User: The target is the crossover junction endodeoxyribonuclease RusA from an uncultured Caudovirales phage.

Target sequence: MTSKTLTLQVPFPPSVNTYWGFQGSHRFLTSKAKEFKTNCAAVFLSSRHRGFGTDRLQVRIELYMPDRRVRDVDNYAKSLLDALCQAGVFDDDGQIDELTLVRKELWKGGKTIVHIQPMTCQQSITQA

Starting minibinder: HRRRRRRRLRSYKETLTFRRDEDGDWSLVFAFFDSRNRRARRRFLRRAARIFRRLFRRRKRRQ

Predicted structure:
């Protein structure tokens, strides 16, 4: 049953530039990142989904922007994927074979809808 | 004809799909941009190589 599509609504992620902080060459998680990770873990737990283990995955990330600032959708993907991995949704973001990033319309406070499913559900007629 | 700032911001949409093939190579297989937003298109073009580096560069795991 862990093969089912998982859909989660989580907060808008911190950008990669504010997810990790730096002290020289030392990288650490910011408090924004720790808070985001906690929220993602809570949402995943509430979903009652067992996670995907080591399955090959396709992931769709829909970002609802919190304001009118110019924001590049790719700046948020790694933060989100790190938080989901740490929450136990999957074991390593290297499992992802297809990634879709979508910029959606404004939403007050921002939000993220993420859809995850095994690649075996992609209905590929070839395995190439 | 005059543009309302709120309308311009809400019309900005973008979709990018990346797929890894059997050989492990990533490619951008789909891209959609709101054509009325030249700033977003220009930003995407400037960031194409960085997108791959940011999303797929992680190589710290060596066997």
């Amino acid at each position: 049953m862990t093969s089912k599509t998982l859909t989660l609504q989580v907060p808008f992620p911190p950008s990669v530039n504010t997810y990790w902080g730096f002290q020289g060459s030392h990288r650490f998680l910011t408090s924004k990142a720790k808070e985001f990770k906690t929220n993602c873990a809570a949402v995943f737990l509430s979903s009652r989904h067992r996670g995907f283990g080591t399955d090959r995955l396709q992931v769709r990330i829909e970002l609802y922007m919190p304001d009118r600032r110019v924001r590049d959708v790719d700046n948020y993907a790694k933060s989100l994927l790190d938080a989901l991995c740490q929450a136990g949704v999957f074991d390593d973001d290297g499992q992802i074979d297809e990634l879709t990033l979508v910029r959606k319309e404004l939403w007050k406070g921002g939000k993220t809808i993420v859809h995850i499913q095994p690649m075996t559900c992609q209905q590929s007629i070839t395995q190439a | 004809h005059r543009r309302r700032r709120r309308r311009r911001l809400r019309s900005y949409k973008e979709t990018l799909t990346f797929r890894r093939d059997e050989d492990g190579d990533w490619s951008l297989v789909f891209a959609f941009f709101d054509s009325r937003n030249r700033r977003a298109r220009r930003r995407f073009l400037r960031r194409a190589a960085r997108i791959f580096r940011r999303l797929f560069r992680r190589r710290k795991r060596r066997q």

Expert: Every complex described here is modeled, and every binding outcome is a prediction from those models, not a measurement.

User: Consider p.Glu22Lys in the binder. Does it raise, lower, or preserve binding?

Expert: It is predicted to preserve it, so the starting design remains the incumbent. The binder's loop residue Glu22 rests against target Gln127 and Ala128, while lysine finds no lasting partner. Those contacts appear dispensable.

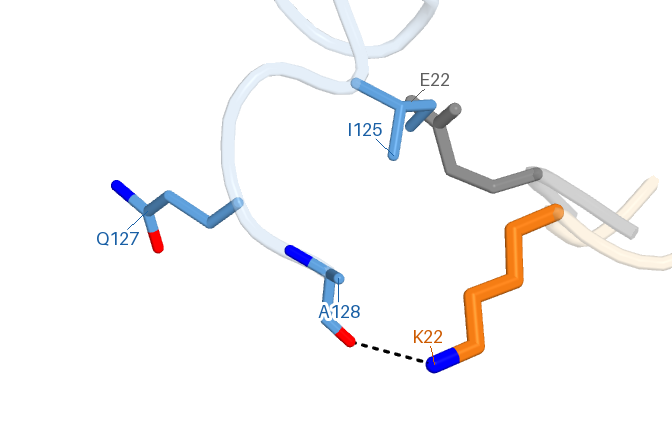
p.Glu22Lys near target Ile125, Gln127 and Ala128, with the old side chain gray, the new one orange and target residues blue. The close-ups each come from a single predicted structure, whose polar contacts are dashed; the text goes by what most predictions agree on, which may be fewer bonds.

User: Is p.Thr15Val predicted to improve on the incumbent?

Expert: Yes, and this candidate becomes the incumbent. In the binder's first strand, threonine only grazes target residues 100 to 102, whereas valine packs against Val102. Trading a hydroxyl for a methyl probably suits that nonpolar neighbor. The binder also shifts, its Arg54 gaining a salt bridge to target Asp72 and its Arg47 losing one to target Asp74.

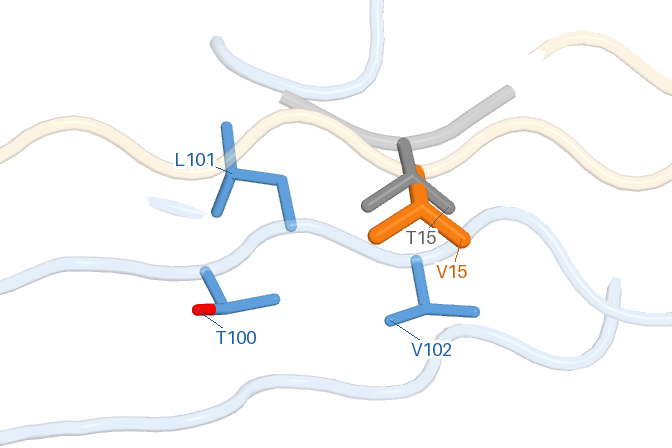
p.Thr15Val beside target Thr100, Leu101 and Val102.

User: Should I prioritize p.Arg54Gln?

Expert: No, predicted binding falls sharply. From the binder's helix, Arg54 forms salt bridges with target Asp72 and Asp74. Neutral glutamine holds no steady contact and the binder moves, suggesting that this charge pairing anchors the helix.

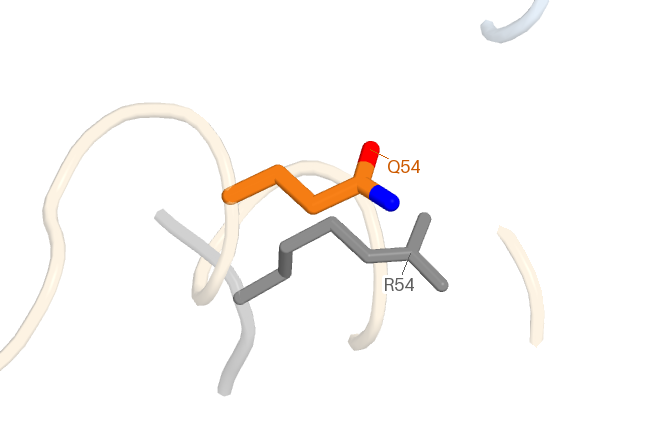
p.Arg54Gln, with the old binder overlaid on the new pose.

User: How would you describe the impact of p.Thr17His/p.Phe18Lys/p.Ile51His?

Expert: Strongly negative, the predictions say. In the incumbent, Thr17 hydrogen-bonds to target Thr100, Phe18 pairs its backbone with target Leu99, and Ile51 leans on target Asp74. The candidate cannot be placed reliably, so no single substitution can be blamed.

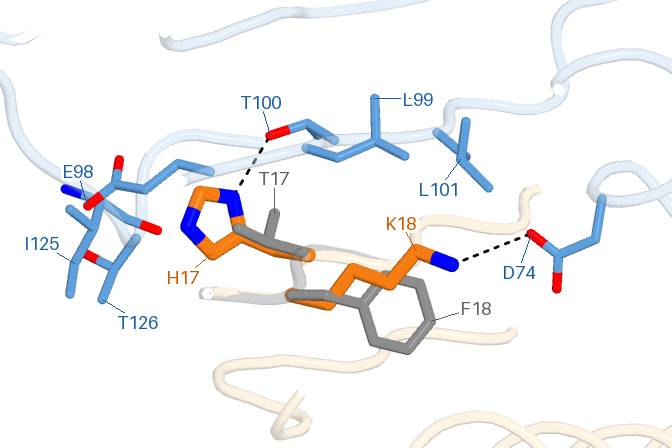
p.Phe18Lys and p.Thr17His with target Glu98, Leu99, Thr100 and Leu101.

User: Does p.Glu14Asp/p.Arg20Met/p.Arg47Gly raise, lower, or preserve binding?

Expert: It lowers predicted binding. Binder Asp14 adds a salt bridge to target Arg103, but Met20 loses arginine's bridge to target Asp97 and its hydrogen bonds to the target backbone at Gly94 and Ile96. Binder Gly47 gives up packing against target Asp72, and in the altered pose Arg54 loses its bridges. These effects cannot be separated.

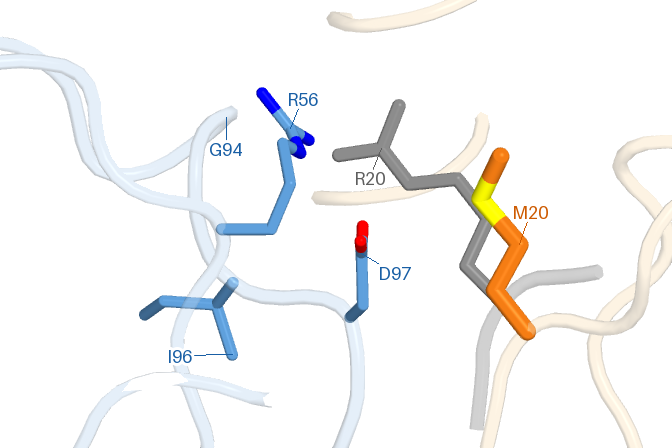
p.Arg20Met among target Arg56, Gly94, Ile96 and Asp97.

User: Is p.Ile51Lys expected to be an improvement?

Expert: No, a large step backward. Lysine still lies against target Asp74 and adds a hydrogen bond to Asn75, but the binder repositions, and its Arg50 and Arg54 lose salt bridges. Another positive charge may disrupt the pairings already serving this acidic patch.

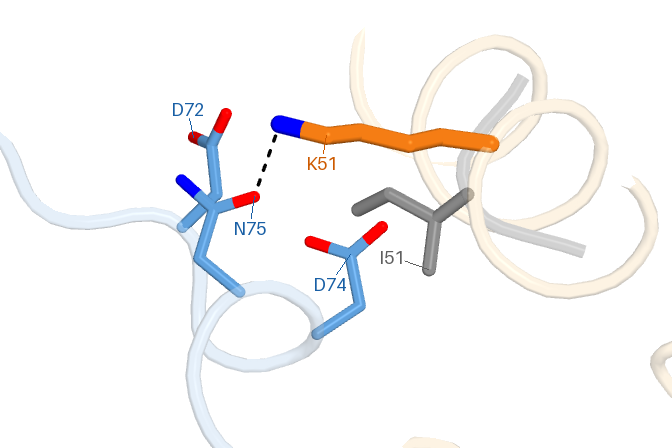
p.Ile51Lys near target Asp72, Asp74 and Asn75, with the old binder overlaid on the new pose.

User: Should p.Leu16Ile be a priority?

Expert: No, modeled binding falls. Isoleucine keeps the backbone hydrogen bond to target Leu101 and adds packing there, but binder Arg50 loses its bridge to target Asp72. Branching nearer the backbone may fit less well, though the local contacts do not explain the decline.

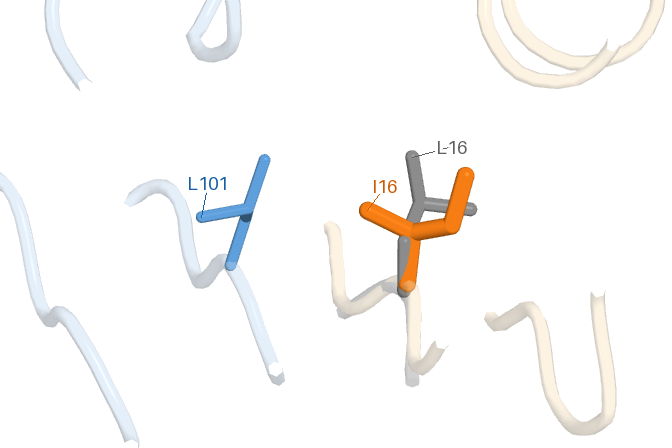
p.Leu16Ile beside target Leu101.

User: What is the impact of p.Arg2Asp/p.Phe18Ile/p.Arg20Tyr?

Expert: It is predicted to be very negative, with no dependable bound arrangement. Binder Arg2 has no stable contact to lose, whereas Phe18 and Arg20 pair with target Leu99 and Asp97. The strand substitutions are likelier causes, but neither is isolated.

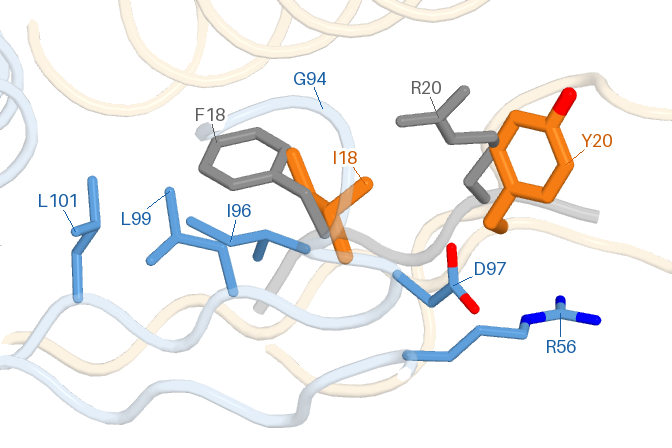
p.Arg20Tyr and p.Phe18Ile with target Arg56, Asp97, Leu99 and Leu101.

User: Consider p.Arg54Asn. Does binding rise, fall, or hold?

Expert: It falls in the model. A hydrogen bond from the binder backbone to target Lys78 replaces the salt bridges to target Asp72 and Asp74, apparently too little to offset the missing charge.

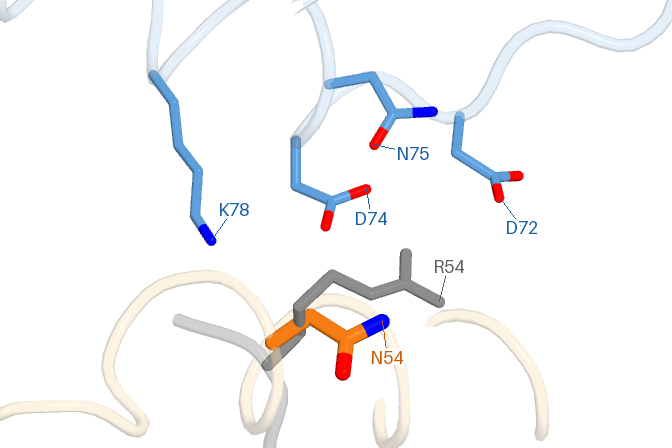
p.Arg54Asn with target Asp72, Asp74, Asn75 and Lys78.

User: Is p.Val15Ala predicted to beat the incumbent?

Expert: No, a step backward. Alanine scarcely reaches target Val102, and binder Arg50 and Arg54 lose their bridges to target Asp72. Since valine also outperforms threonine, this position seems to need both bulk and nonpolar character.

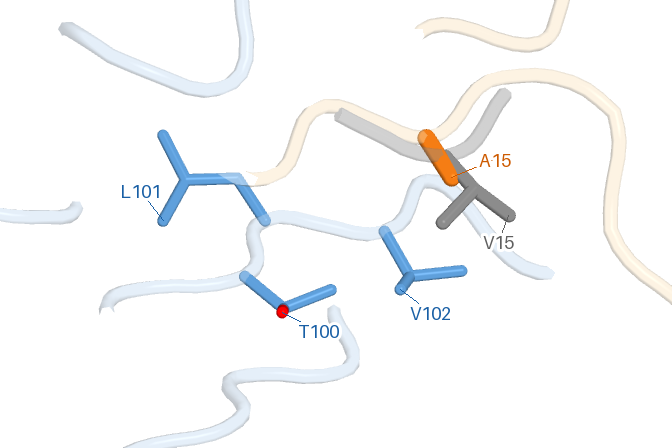
p.Val15Ala beside target Thr100, Leu101 and Val102.

User: Should I prioritize p.Leu55Ala?

Expert: No, computed binding drops. Leu55 in the binder's helix sits against target Asp74 and Lys78, while alanine only brushes Asp74. New packing between binder Phe56 and target Leu99 does not appear to compensate.

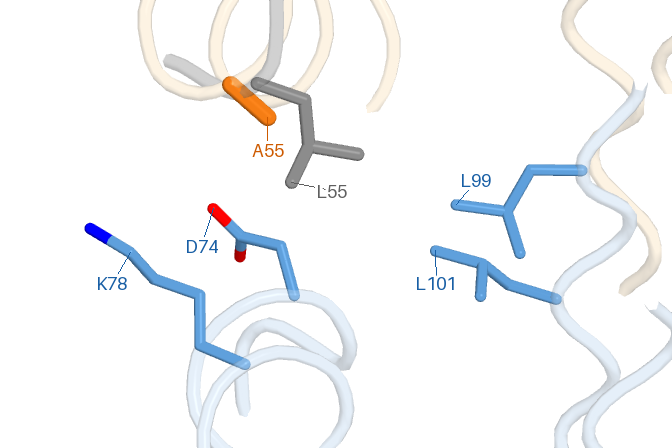
p.Leu55Ala with target Asp74, Lys78, Leu99 and Leu101.

User: How would you describe the effect of p.Arg54Lys?

Expert: Negative, by prediction. Lysine keeps the bridge to target Asp74 and hydrogen-bonds to Asn75, but lets go of Asp72. Arginine's broad guanidinium group probably spans both aspartates more easily than a single amine can.

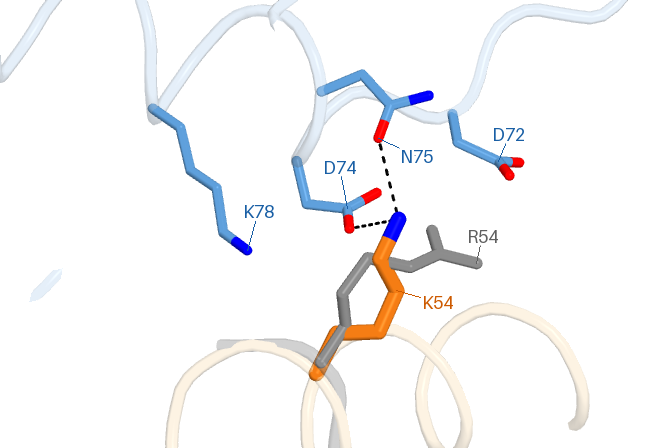
p.Arg54Lys with target Asp72, Asp74, Asn75 and Lys78.

User: Does p.Arg2His raise, lower, or preserve binding?

Expert: It preserves predicted binding, and the incumbent stays. Neither residue steadily engages the target from the binder's N-terminal loop, so there is probably little to gain or lose.

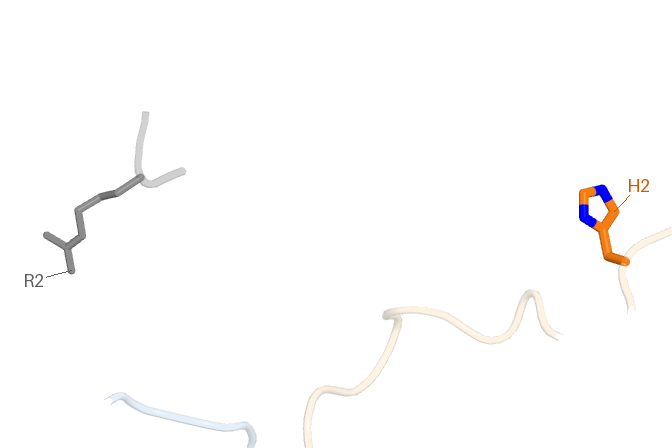
p.Arg2His, with the old binder overlaid on the new pose.

User: Is p.Phe18Tyr/p.Arg54Lys/p.Phe56Thr predicted to be an improvement?

Expert: Yes, and all three join Val15 in the new incumbent. Binder Tyr18 keeps the backbone bond to target Leu99, Lys54 bridges only to target Asp74, and Thr56 drops a faint contact with target Leu99. As the binder resettles, its Thr17, Arg43 and Arg50 gain contacts with target Thr100, Val70 and Asp74 respectively, while its Leu55 leaves target Lys78. Lys54 alone is unfavorable, so the gain presumably involves one or both companion substitutions.

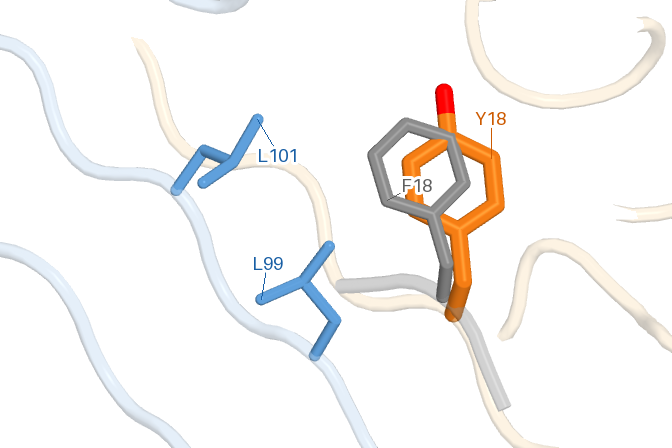
p.Phe18Tyr beside target Leu99 and Leu101.

User: Does p.Phe30Arg deserve priority?

Expert: No, expected binding falls steeply. Phe30, in the binder's second strand, lies against target Thr126. Arginine loses that packing and comes near target Arg60, where the like charges probably repel.

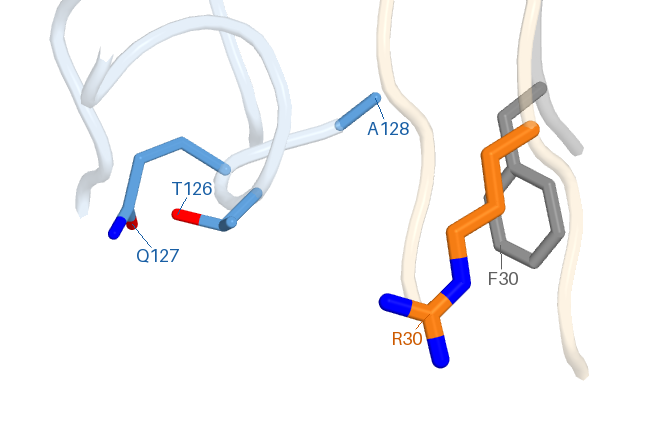
p.Phe30Arg near target Thr126, Gln127 and Ala128.

User: What impact does p.Glu22Pro have?

Expert: Negligible in the predictions, so it is not carried forward. Neither glutamate nor proline has a lasting target contact in this background, and the binder loop seems to tolerate proline's rigidity.

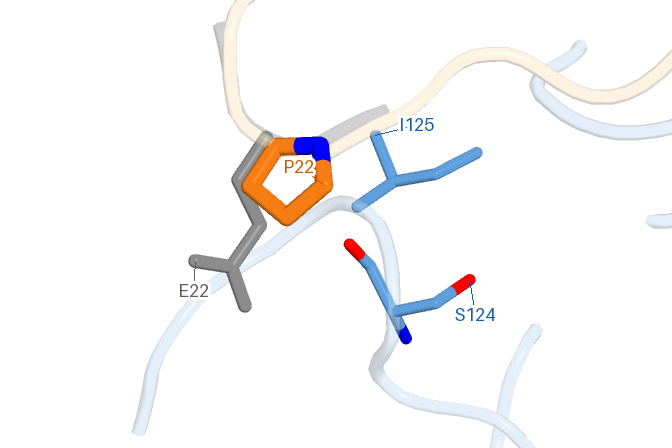
p.Glu22Pro near target Ser124 and Ile125.

User: Consider p.Arg43Leu. Does it raise, lower, or preserve binding?

Expert: It preserves modeled binding, leaving the incumbent in place. Leucine retains the packing against target Val70 but loses the bridge to target Asp72. That bridge may be redundant, since binder Arg47 and Arg50 also pair with this aspartate.

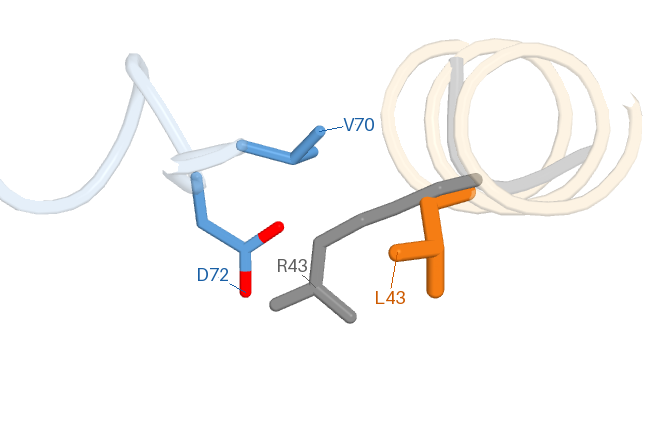
p.Arg43Leu beside target Val70 and Asp72.

User: Is p.Arg4Lys/p.Arg10Gln/p.Ile51Phe expected to improve on the incumbent?

Expert: No, a major step backward. Binder loop positions 4 and 10 make little or no contact either way. Binder Phe51 packs against target Leu99 instead of Asp74, and binder Arg50 loses its bridges to target Asp72 and Asp74. The bulky ring is a plausible cause, though it is not tested alone.

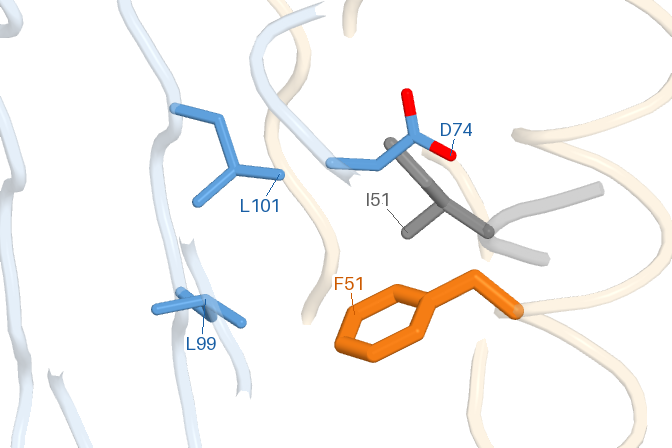
p.Ile51Phe with target Asp74, Leu99 and Leu101.

User: Should I prioritize p.Arg10Ala/p.Leu16Phe/p.Lys54Arg?

Expert: There is no particular reason to; predicted binding is about the same, and the incumbent stands. Binder Ala10 remains peripheral, Phe16 keeps its backbone bond and adds packing against target Val73, and Arg54 keeps the bridge to target Asp74 and adds a hydrogen bond to Asn75, without regaining Asp72. Binder Thr17 loses packing against target Thr100, which may offset these additions.

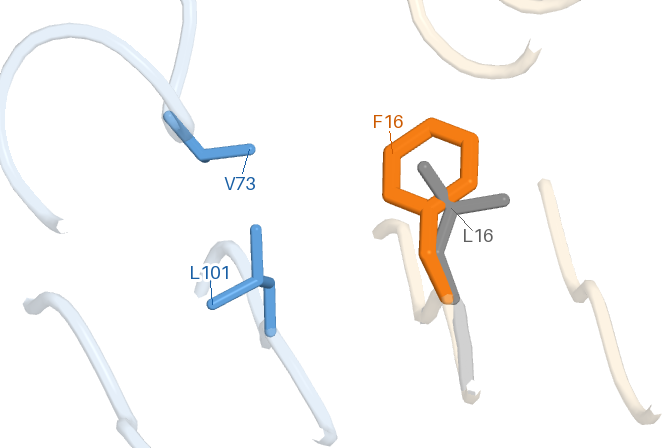
p.Leu16Phe beside target Val73 and Leu101.

User: Which design is best overall, and what does this target want from a binder?

Expert: The best carries p.Thr15Val/p.Phe18Tyr/p.Arg54Lys/p.Phe56Thr. It is predicted to bind far better than the start, with a confidently modeled interface.

Final sequence: HRRRRRRRLRSYKEVLTYRRDEDGDWSLVFAFFDSRNRRARRRFLRRAARIFRKLTRRRKRRQ

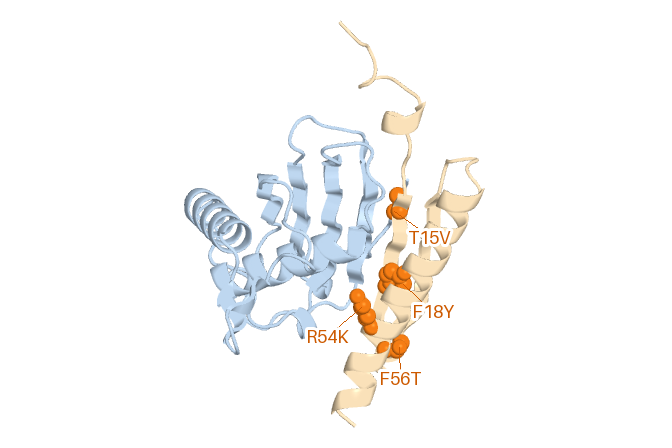
The final complex, with the target pale blue, the binder pale orange and side chains that differ from the start as orange spheres.

The predictions favor a binder strand whose positions 14, 16, 18 and 20 pair backbones with target Arg103, Leu101, Leu99 and Asp97. Along it, they favor valine at 15 against target Val102 and leucine over isoleucine at 16. The best design also keeps Thr17 facing target Thr100, an aromatic residue at 18, and arginines at 19 and 20 facing target Glu98 and Asp97, although none of these is tested alone.

On the binder's helix, they favor positive side chains at 47, 50 and 54 facing target Asp72 and Asp74, beside aliphatic Ile51 and Leu55. Arginine beats every single substitution at 54, while lysine serves alongside Tyr18 and Thr56. In the second strand, binder Phe30 supplies packing against target Thr126.

Binder positions 2, 22 and 43 tolerate the substitutions tried. The predictions argue against shrinking 15 or 55 to alanine, neutralizing 54, or adding positive charge at 30 or 51.